Target, large ribosomal subunit protein uL18 from bacteria: MVTKEQRRQKIKARVRGKISGTQEKPRLTVFRSNKQIYAQLIDDIAGRTLASASSLKLEMTGSKKEIAAKVGDEIAKAATEAGISTVVFDRNGYLFHGRIKELADAARKGGLKF

Binder, the starting nanobody: QVQLVETGGGLVQPGGSLRLSCTASGFTFPILAMTWYRQAPGKQRELVAVIFVLEGSTNYTDSVRGRFTISRDNTKNMVYLQMNSLKPEDTAVYYCNVFPVASWGQGTQVTVSS

Structure prediction before any mutation:
């Protein structure tokens, strides 16, 4: 049986320290390797992915920044088709520059607000 | 339906080691990346490590580089996190995740304390 204090601590942890996506405002999370960049829209409440995009299927023409922008365009298109306009951006500790910034800027141009 | 089960957490003294395991099941698509995240009480969830399946490359957040190693078993959709030289600040619930479809398991508690 959970004590009153344990219950309060659980509630505070859920509110304070969580980047969390919902169906209406999903979490746009990004991660990258030296060669590829990946993006997902996640509903953390339901525990499922609403859309994803990666550079894995794209031709390797253009700079890594240009490829990141294409992934940003693709995730924004998928979001718009699903009726999603606002997201919470989760850069996973990457600095906001380079390929991460290019993806984010393209997603914004594609209609995502964050 | 994708299911992720994390195991291997526990109580350990500073300087000790733990090996976390994650089994991914219930998917009909190739897994392209596998990740470990952690969340300490009152803090934001942070990406710890990623392994990119096709490229075979890995990446780590700076605070664990050189101490943690992510690996996978090619034959068993399993991902591992070998944690060496553990510090009290590594105390958190650790979660694995996969790309392109994200889901959250229950996580596994790691506590580093004297």
């Amino acid at each position: 049986m959970v004590t009153k204090e344990q219950r309060r601590q659980k509630i505070k942890a859920r509110v304070r320290g969580k980047i969390s996506g919902t169906q209406e405002k999903p979490r746009l999370t990004v991660f990258r390797s030296n060669k590829q960049i990946y993006a997902q829209l996640i509903d953390d409440i339901a525990g499922r992915t609403l859309a994803s995009a990666s550079s894995l299927k794209l031709e390797m023409t253009g700079s890594k920044k240009e490829i990141a922008a294409k992934v940003g365009d693709e995730i924004a298109k998928a979001a718009t088709e699903a009726g999603i306009s606002t997201v919470v951006f989760d850069r996973n500790g990457y600095l906001f520059h380079g390929r991460i910034k290019e993806l984010a800027d393209a997603a914004r141009k594609g209609g995502l607000k964050f | 339906q994708v299911q992720l089960v994390e195991t291997g957490g526990g109580l350990v003294q500073p300087g000790g080691s733990l090996r976390l395991s994650c089994t991914a099941s219930g998917f009909t698509f190739p897994i392209l990346a596998m990740t470990w995240y952690r969340q300490a009480p009152g803090k934001q969830r942070e990406l710890v490590a990623v392994i990119f399946v096709l490229e075979g490359s890995t990446n780590y957040t700076d605070s664990v580089r050189g101490r943690f190693t992510i690996s996978r078993d090619n034959t068993k959709n399993m991902v591992y996190l070998q944690m060496n030289s553990l510090k009290p600040e590594d105390t958190a619930v650790y979660y694995c995740n996969v790309f392109p479809v994200a889901s959250w398991g229950q996580g596994t508690q790691v506590t580093v304390s004297s």

What does the binder face? The site is mostly strand surface, with nearby loops and a little helix. Phe31 and Tyr38 offer aromatic surface, Gln40 and several serines offer polar groups, and Arg27, Arg32, Lys18 and Lys35 bring positive charge, with Asp44 as a negative exception. Residues are numbered sequentially along each chain, so binder numbers don't follow an antibody scheme.

How far can the answers be trusted? Both the structures and the effects on binding are computed estimates, and no experiment has tested them. The starting nanobody has no reliably modelled placement on the target, so its contacts can't be read at the outset.

## Step 1: E55Q

What happens when Glu55, in the binder's CDR2, becomes Gln, which is similar in size but uncharged?

The variant is predicted to bind more weakly, so Glu55 stays. Neither version has a dependable pose, so no contact explains the result. One possible reason is the loss of a negative charge facing a site rich in lysine and arginine.

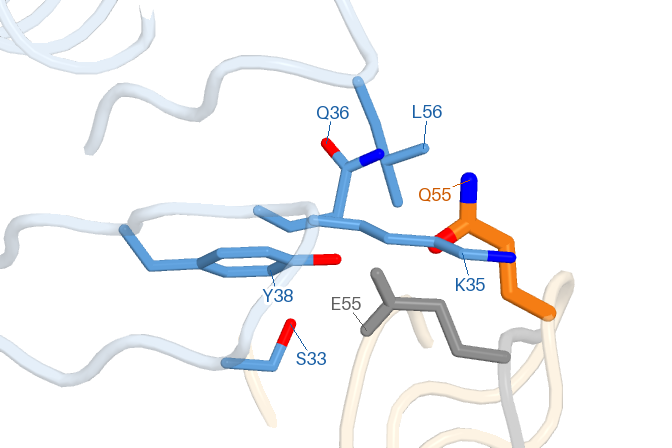
E55Q in close-up, with the old side chain in gray, the new one in orange and target residues Ser33, Lys35, Gln36, Tyr38 and Leu56 in blue. These views use one predicted model apiece and draw its polar contacts as dashes; the discussion ignores those that don't recur across predictions.

## Step 2: F99M

Can Met, flexible and unbranched, stand in for the aromatic ring of Phe99 in CDR3?

It is expected to be a weaker binder than the starting design, which remains the working design. Again, neither pose is clear enough to compare contacts. Met is still hydrophobic, so the loss may reflect a preference for a flat aromatic ring here.

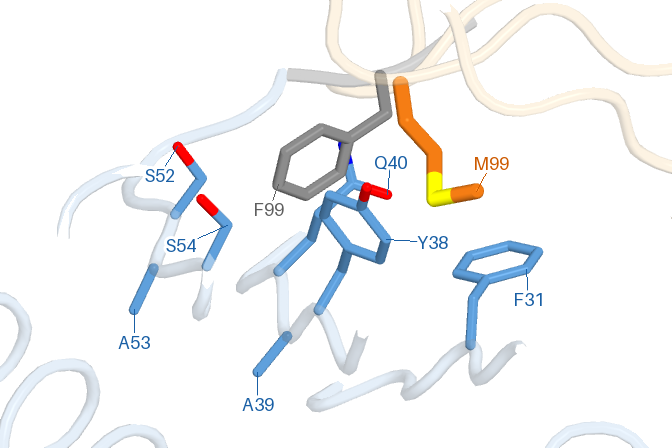
F99M in close-up, with target residues Phe31, Tyr38, Ala39, Gln40, Ser52, Ala53 and Ser54.

## Step 3: A33I

Does CDR1 gain from a larger hydrophobic side chain, with Ala33 changed to Ile?

Yes: this replacement is predicted to bind more tightly, and it is carried forward. Ile33 is modelled against the target's Phe31 and Tyr38. Ala33 had no reliable pose for comparison, but a bigger greasy side chain probably covers more of that aromatic surface than a single methyl group can.

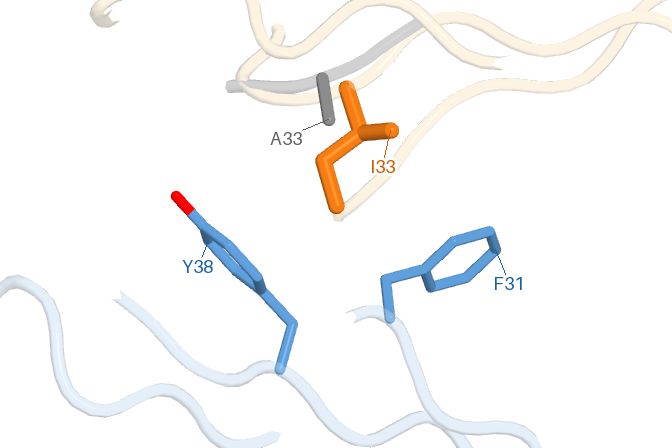
A33I in close-up, with target residues Phe31 and Tyr38.

## Step 4: F99L

With Ile33 in place, can position 99 do without its ring if Leu replaces Phe?

The Leu variant is expected to be a weaker binder, and Phe99 is kept. In the working design, Phe99 lies against the target's Tyr38, Gln40, Ser52 and Ser54; with Leu, the placement is no longer dependable. Leu is hydrophobic but not aromatic, so the result fits a role for the ring.

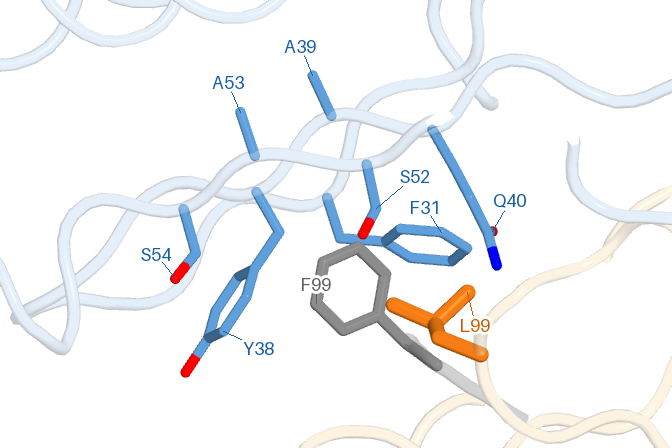
F99L in close-up, the variant laid onto the earlier design's pose, with target residues Phe31, Tyr38, Ala39, Gln40, Ser52, Ala53 and Ser54.

## Step 5: S103R

Would a long, positively charged Arg do more than the small Ser103 near the end of CDR3?

It makes almost no difference: predicted binding is about level, and the working design keeps Ser103. Ser103 only grazes the target's Gly47, whereas Arg103 rests more fully on it. Elsewhere, binder Gln44 loses its packing on Lys18, and the backbone of Ala102 loses a hydrogen bond to Thr49. The local gain and these losses may roughly cancel.

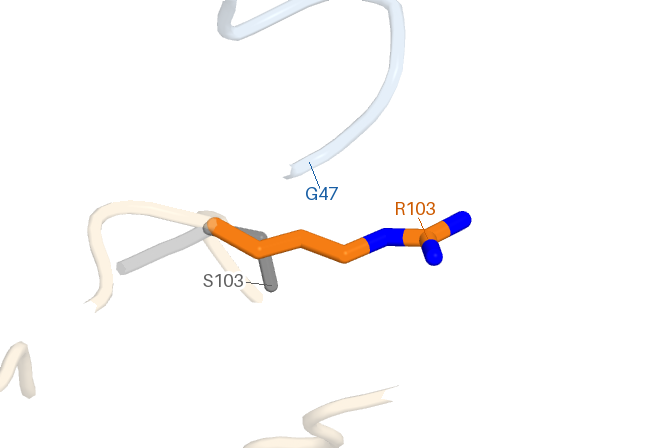
S103R in close-up, the old binder laid onto the new pose, with target residue Gly47.

## Step 6: F52A

How much rests on Phe52 in CDR2, if Ala trims it to a methyl group?

A great deal, it seems: the Ala variant is predicted to bind far more weakly and is set aside. Phe52 packs against Phe31, Arg32, Ser33 and Tyr38 of the target, and without it no reliable pose remains. Ala is probably too small to cover the same surface.

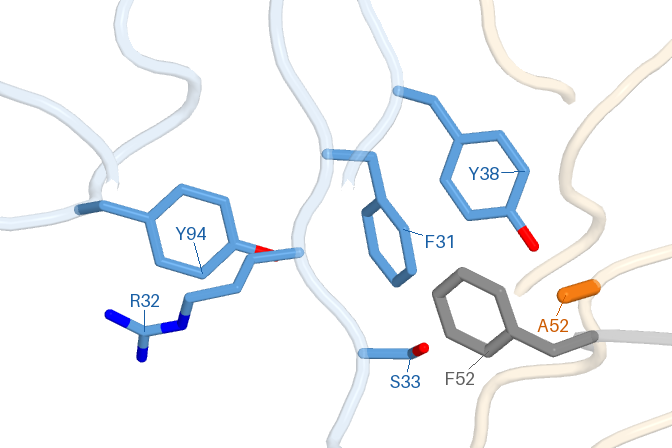
F52A in close-up, with target residues Phe31, Arg32, Ser33, Tyr38 and Tyr94.

## Step 7: T35Y

What if Thr35, a small polar residue in CDR1, becomes the much larger, aromatic Tyr?

The change is predicted to bind far more tightly, and Tyr35 joins Ile33 in the working design. Both Thr35 and Tyr35 touch the target's Phe31, but an aromatic ring can offer it more surface, which may be part of the gain. Binder Arg45, in the framework, also picks up a side-chain hydrogen bond to the backbone of the target's Ile19.

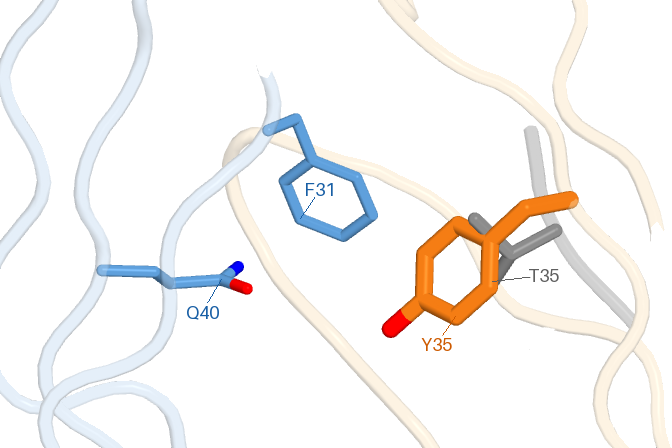
T35Y in close-up, with target residues Phe31 and Gln40.

## Step 8: F99N

Could a polar side chain suit position 99, given the serines and Gln40 nearby, if Asn replaces Phe?

The Asn variant is expected to be a much weaker binder, so Phe99 stays. Phe99 now packs on Phe31, Tyr38, Gln40 and Ser52 of the target, and Asn leaves no dependable placement. A small polar group probably can't replace the ring's hydrophobic contact.

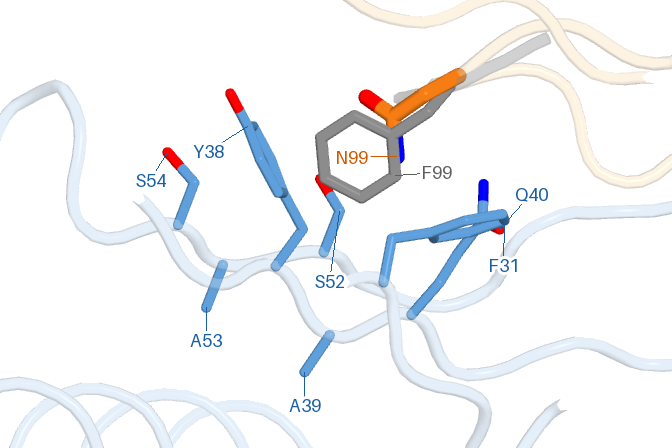
F99N in close-up, the variant laid onto the earlier design's pose, with target residues Phe31, Tyr38, Ala39, Gln40, Ser52, Ala53 and Ser54.

## Step 9: Y35F

Is the ring at position 35 enough by itself, once Phe removes the hydroxyl of Tyr35?

Apparently not: the Phe variant is predicted to bind far more weakly, and Tyr35 is retained. Tyr35 packs on the target's Phe31, while the variant has no reliable pose. Since only the hydroxyl differs, that polar group seems to matter, although the listed contacts show no partner for it.

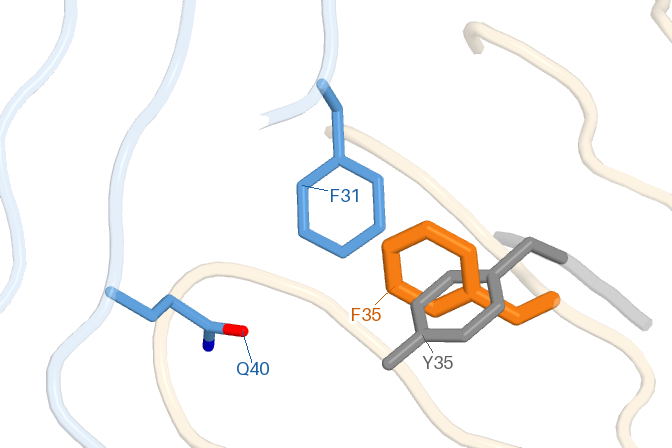
Y35F in close-up, with target residues Phe31 and Gln40.

## Step 10: P100G

Does CDR3 tolerate Gly, the most flexible residue, in place of the rigid Pro100?

It is expected to be a far weaker binder with Gly, and Pro100 remains. The backbone of Pro100 hydrogen-bonds to the target's Gln40, and the Gly variant has no trustworthy pose. Gly has a backbone too, so the likelier loss is the stiffness that helps hold the loop in shape.

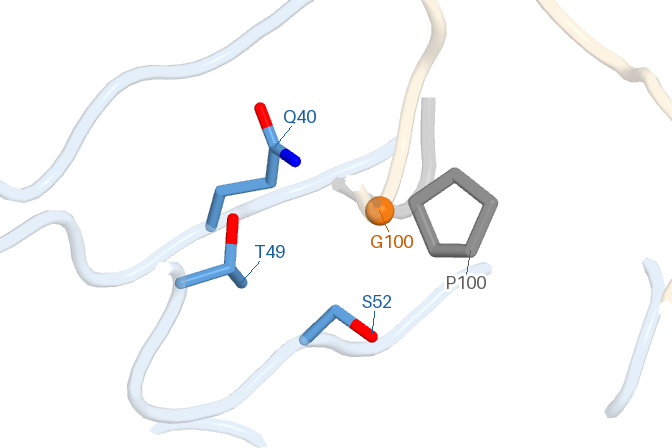
P100G in close-up, with target residues Gln40, Thr49 and Ser52.

## Step 11: I33Y

If a larger side chain helped at position 33, does a still larger, aromatic one help more, with Tyr replacing Ile33?

No: this variant is predicted to bind much more weakly, and Ile33 is kept. Ile33 packs on the target's Phe31 and Tyr38, whereas Tyr33 yields no reliable placement. Tyr may simply be too bulky for the space that Ile fills.

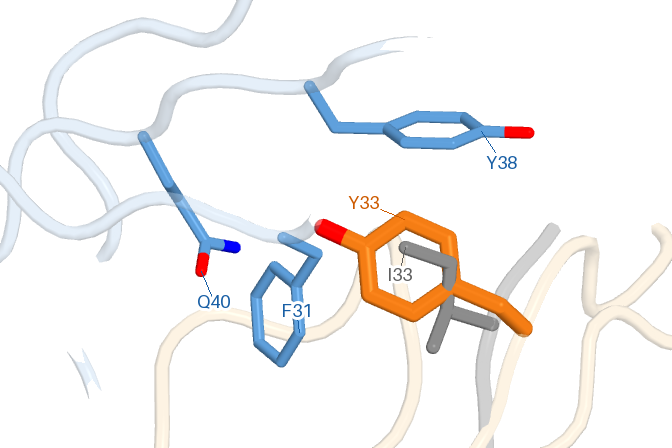
I33Y in close-up, the variant laid onto the earlier design's pose, with target residues Phe31, Tyr38 and Gln40.

## Step 12: F52W

Can position 52 take the larger double ring of Trp in place of Phe?

The Trp variant is expected to be a much weaker binder, leaving the working design unchanged. The contacts of Phe52 with Phe31, Arg32, Ser33 and Tyr38 give way to an unreliable pose. With Ala also unfavorable here, Phe looks close to the right size, and Trp may be too large.

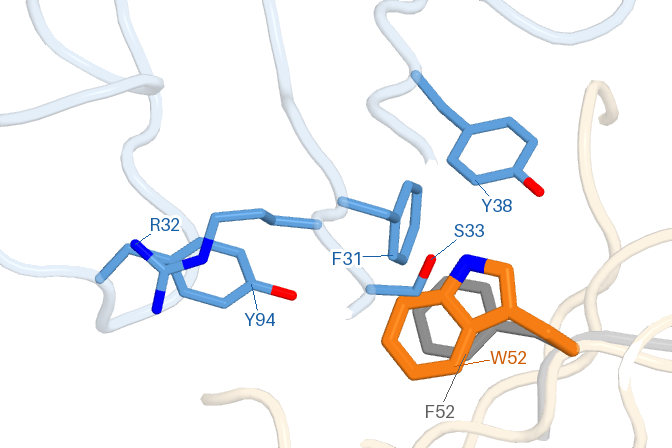
F52W in close-up, the variant laid onto the earlier design's pose, with target residues Phe31, Arg32, Ser33, Tyr38 and Tyr94.

## Step 13: F99S

What does Ser, small and polar, do in place of Phe99?

It is predicted to weaken binding greatly, and Phe99 stays. The ring's packing on Phe31, Tyr38, Gln40 and Ser52 has no counterpart that can be read with confidence in the variant. As with Asn, the likely cost is the loss of a large hydrophobic surface.

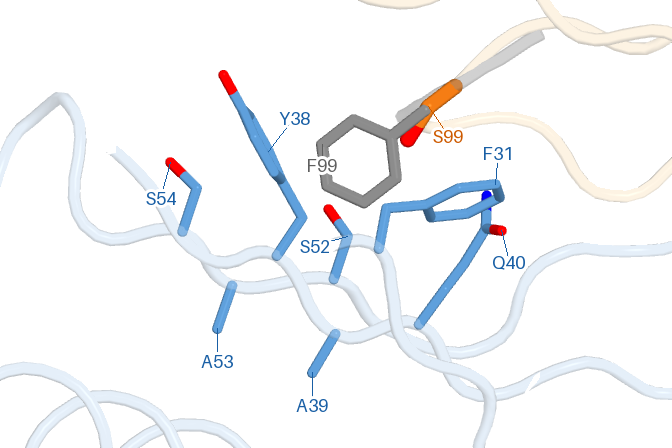
F99S in close-up, the variant laid onto the earlier design's pose, with target residues Phe31, Tyr38, Ala39, Gln40, Ser52, Ala53 and Ser54.

## Step 14: Y35K

Would a long, positively charged Lys serve in place of Tyr35?

Far from it: the Lys variant is expected to be a much weaker binder, and Tyr35 is kept. Tyr35 sits against the target's Phe31, and that arrangement is not reliably recovered with Lys. Lys has neither the ring nor the hydroxyl, and it adds positive charge to a site that already has plenty.

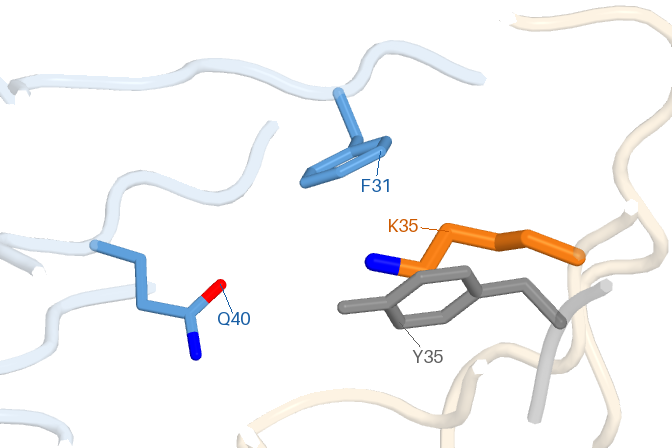
Y35K in close-up, with target residues Phe31 and Gln40.

## Step 15: F99W

Can the ring at position 99 grow, with Trp replacing Phe?

Here the larger ring is predicted to bind more tightly, and Trp99 enters the working design beside Ile33 and Tyr35. Like Phe99, it packs on Phe31, Tyr38 and Ser52 of the target, and it now also hydrogen-bonds to Gln40. Trp combines a broad aromatic surface with a polar N–H, which may suit this mixed patch. The gain comes even though Arg45 loses its hydrogen bond to the backbone of Ile19.

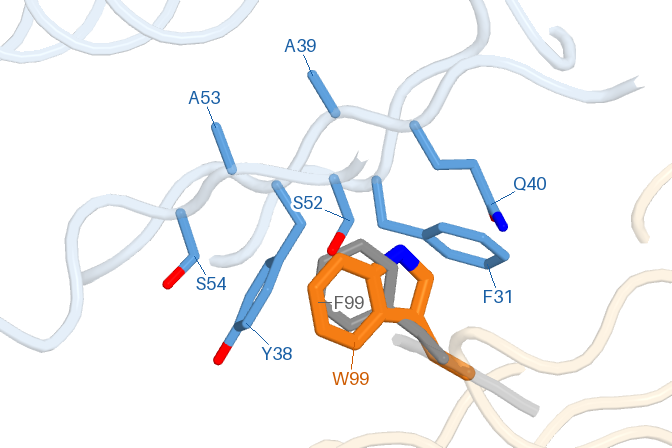
F99W in close-up, with target residues Phe31, Tyr38, Ala39, Gln40, Ser52, Ala53 and Ser54.

## Step 16: Y35F

Does the hydroxyl of Tyr35 still matter once Trp occupies position 99, or can Phe now replace Tyr?

It still appears to matter: the variant is predicted to bind far more weakly, and Tyr35 remains. Phe35 does touch the target's Phe31, as Tyr35 does, but the binder as a whole settles in a different pose. The hydroxyl may help favor the original placement, though the contacts don't show how.

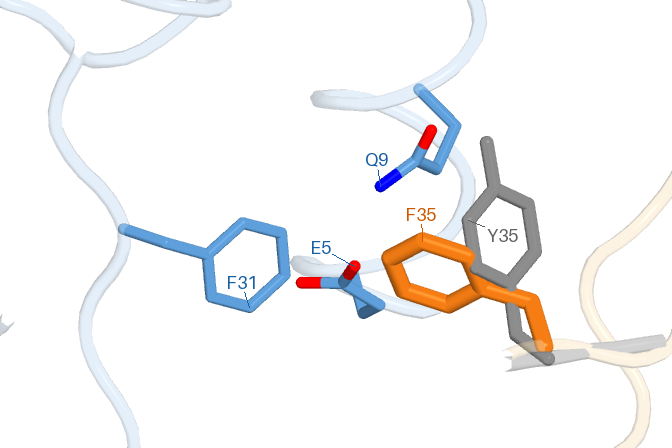
Y35F in close-up, the old binder laid onto the new pose, with target residues Glu5, Gln9 and Phe31.

## Step 17: I33V

Is Val, one carbon shorter than Ile and also branched, an adequate substitute at position 33?

This small trim is expected to make a far weaker binder, and Ile33 is kept. Val33 still packs on the target's Phe31 and Tyr38. Around it, Leu32 gains contact with Tyr38, while Trp99 trades its hydrogen bond to Gln40 for packing on Ala39 and a hydrogen bond to that residue's backbone. Val may fill the space less well, but these contacts don't account for so large a drop.

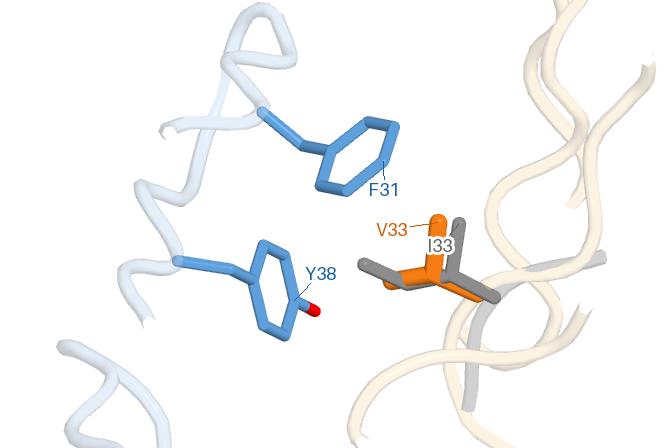
I33V in close-up, with target residues Phe31 and Tyr38.

## Where does the working design end up?

The overall best carries A33I, T35Y and F99W, and is predicted to bind far more tightly than the starting nanobody.

Final binder sequence: QVQLVETGGGLVQPGGSLRLSCTASGFTFPILIMYWYRQAPGKQRELVAVIFVLEGSTNYTDSVRGRFTISRDNTKNMVYLQMNSLKPEDTAVYYCNVWPVASWGQGTQVTVSS

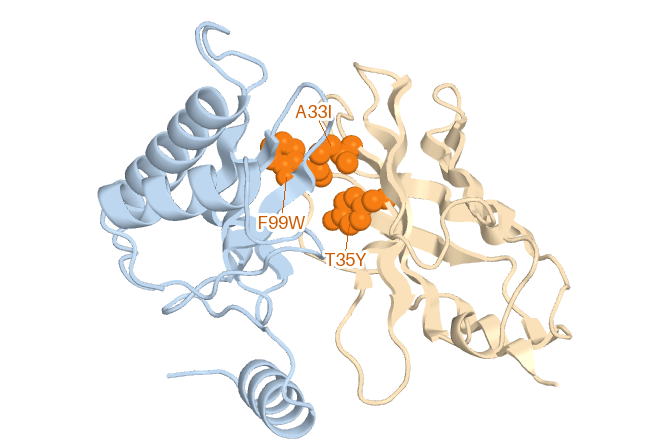
The whole final complex, with the target in pale blue, the binder in pale orange and the side chains that differ from the start as orange spheres.

## What does this target want from a binder?

The predictions favor a hydrophobic, largely aromatic core over the target's Phe31 and Tyr38. Position 33 wants Ile: Ala, Val and Tyr all fare worse. Position 52 wants Phe, with both Ala and Trp much less favorable. Position 35 wants Tyr, ring and hydroxyl together, since Thr, Phe and Lys all fall well short, though the hydroxyl's role is unexplained.

Position 99 wants a large aromatic side chain. Trp is favored over Phe, perhaps helped by its hydrogen bond to Gln40, while Met, Leu, Asn and Ser all weaken predicted binding. Next to it, Pro100 is best left alone: its backbone hydrogen-bonds to Gln40 and Thr49, and Gly is much worse.

Around this core, charge and polarity have a place. Glu55 hydrogen-bonds to Ser33 and lies against Lys35 in the final model, which fits the preference for Glu over Gln seen before any pose was clear. Arg45 forms a salt bridge with Asp44, although it also sits near the like-charged Arg27. Tyr37 hydrogen-bonds to Asn92. Arg45 and Tyr37 were never varied, so their importance is less certain. Position 103, at the edge, seems indifferent to Ser or Arg.

What should be avoided? The predictions speak against small or polar residues at 52 and 99, a positive charge at 35, extra bulk at 33 or 52, and a flexible Gly at 100. They also caution that keeping the same neighbors is not enough: Val33 and the later Phe35 both still touch Phe31, yet both are predicted to bind far more weakly.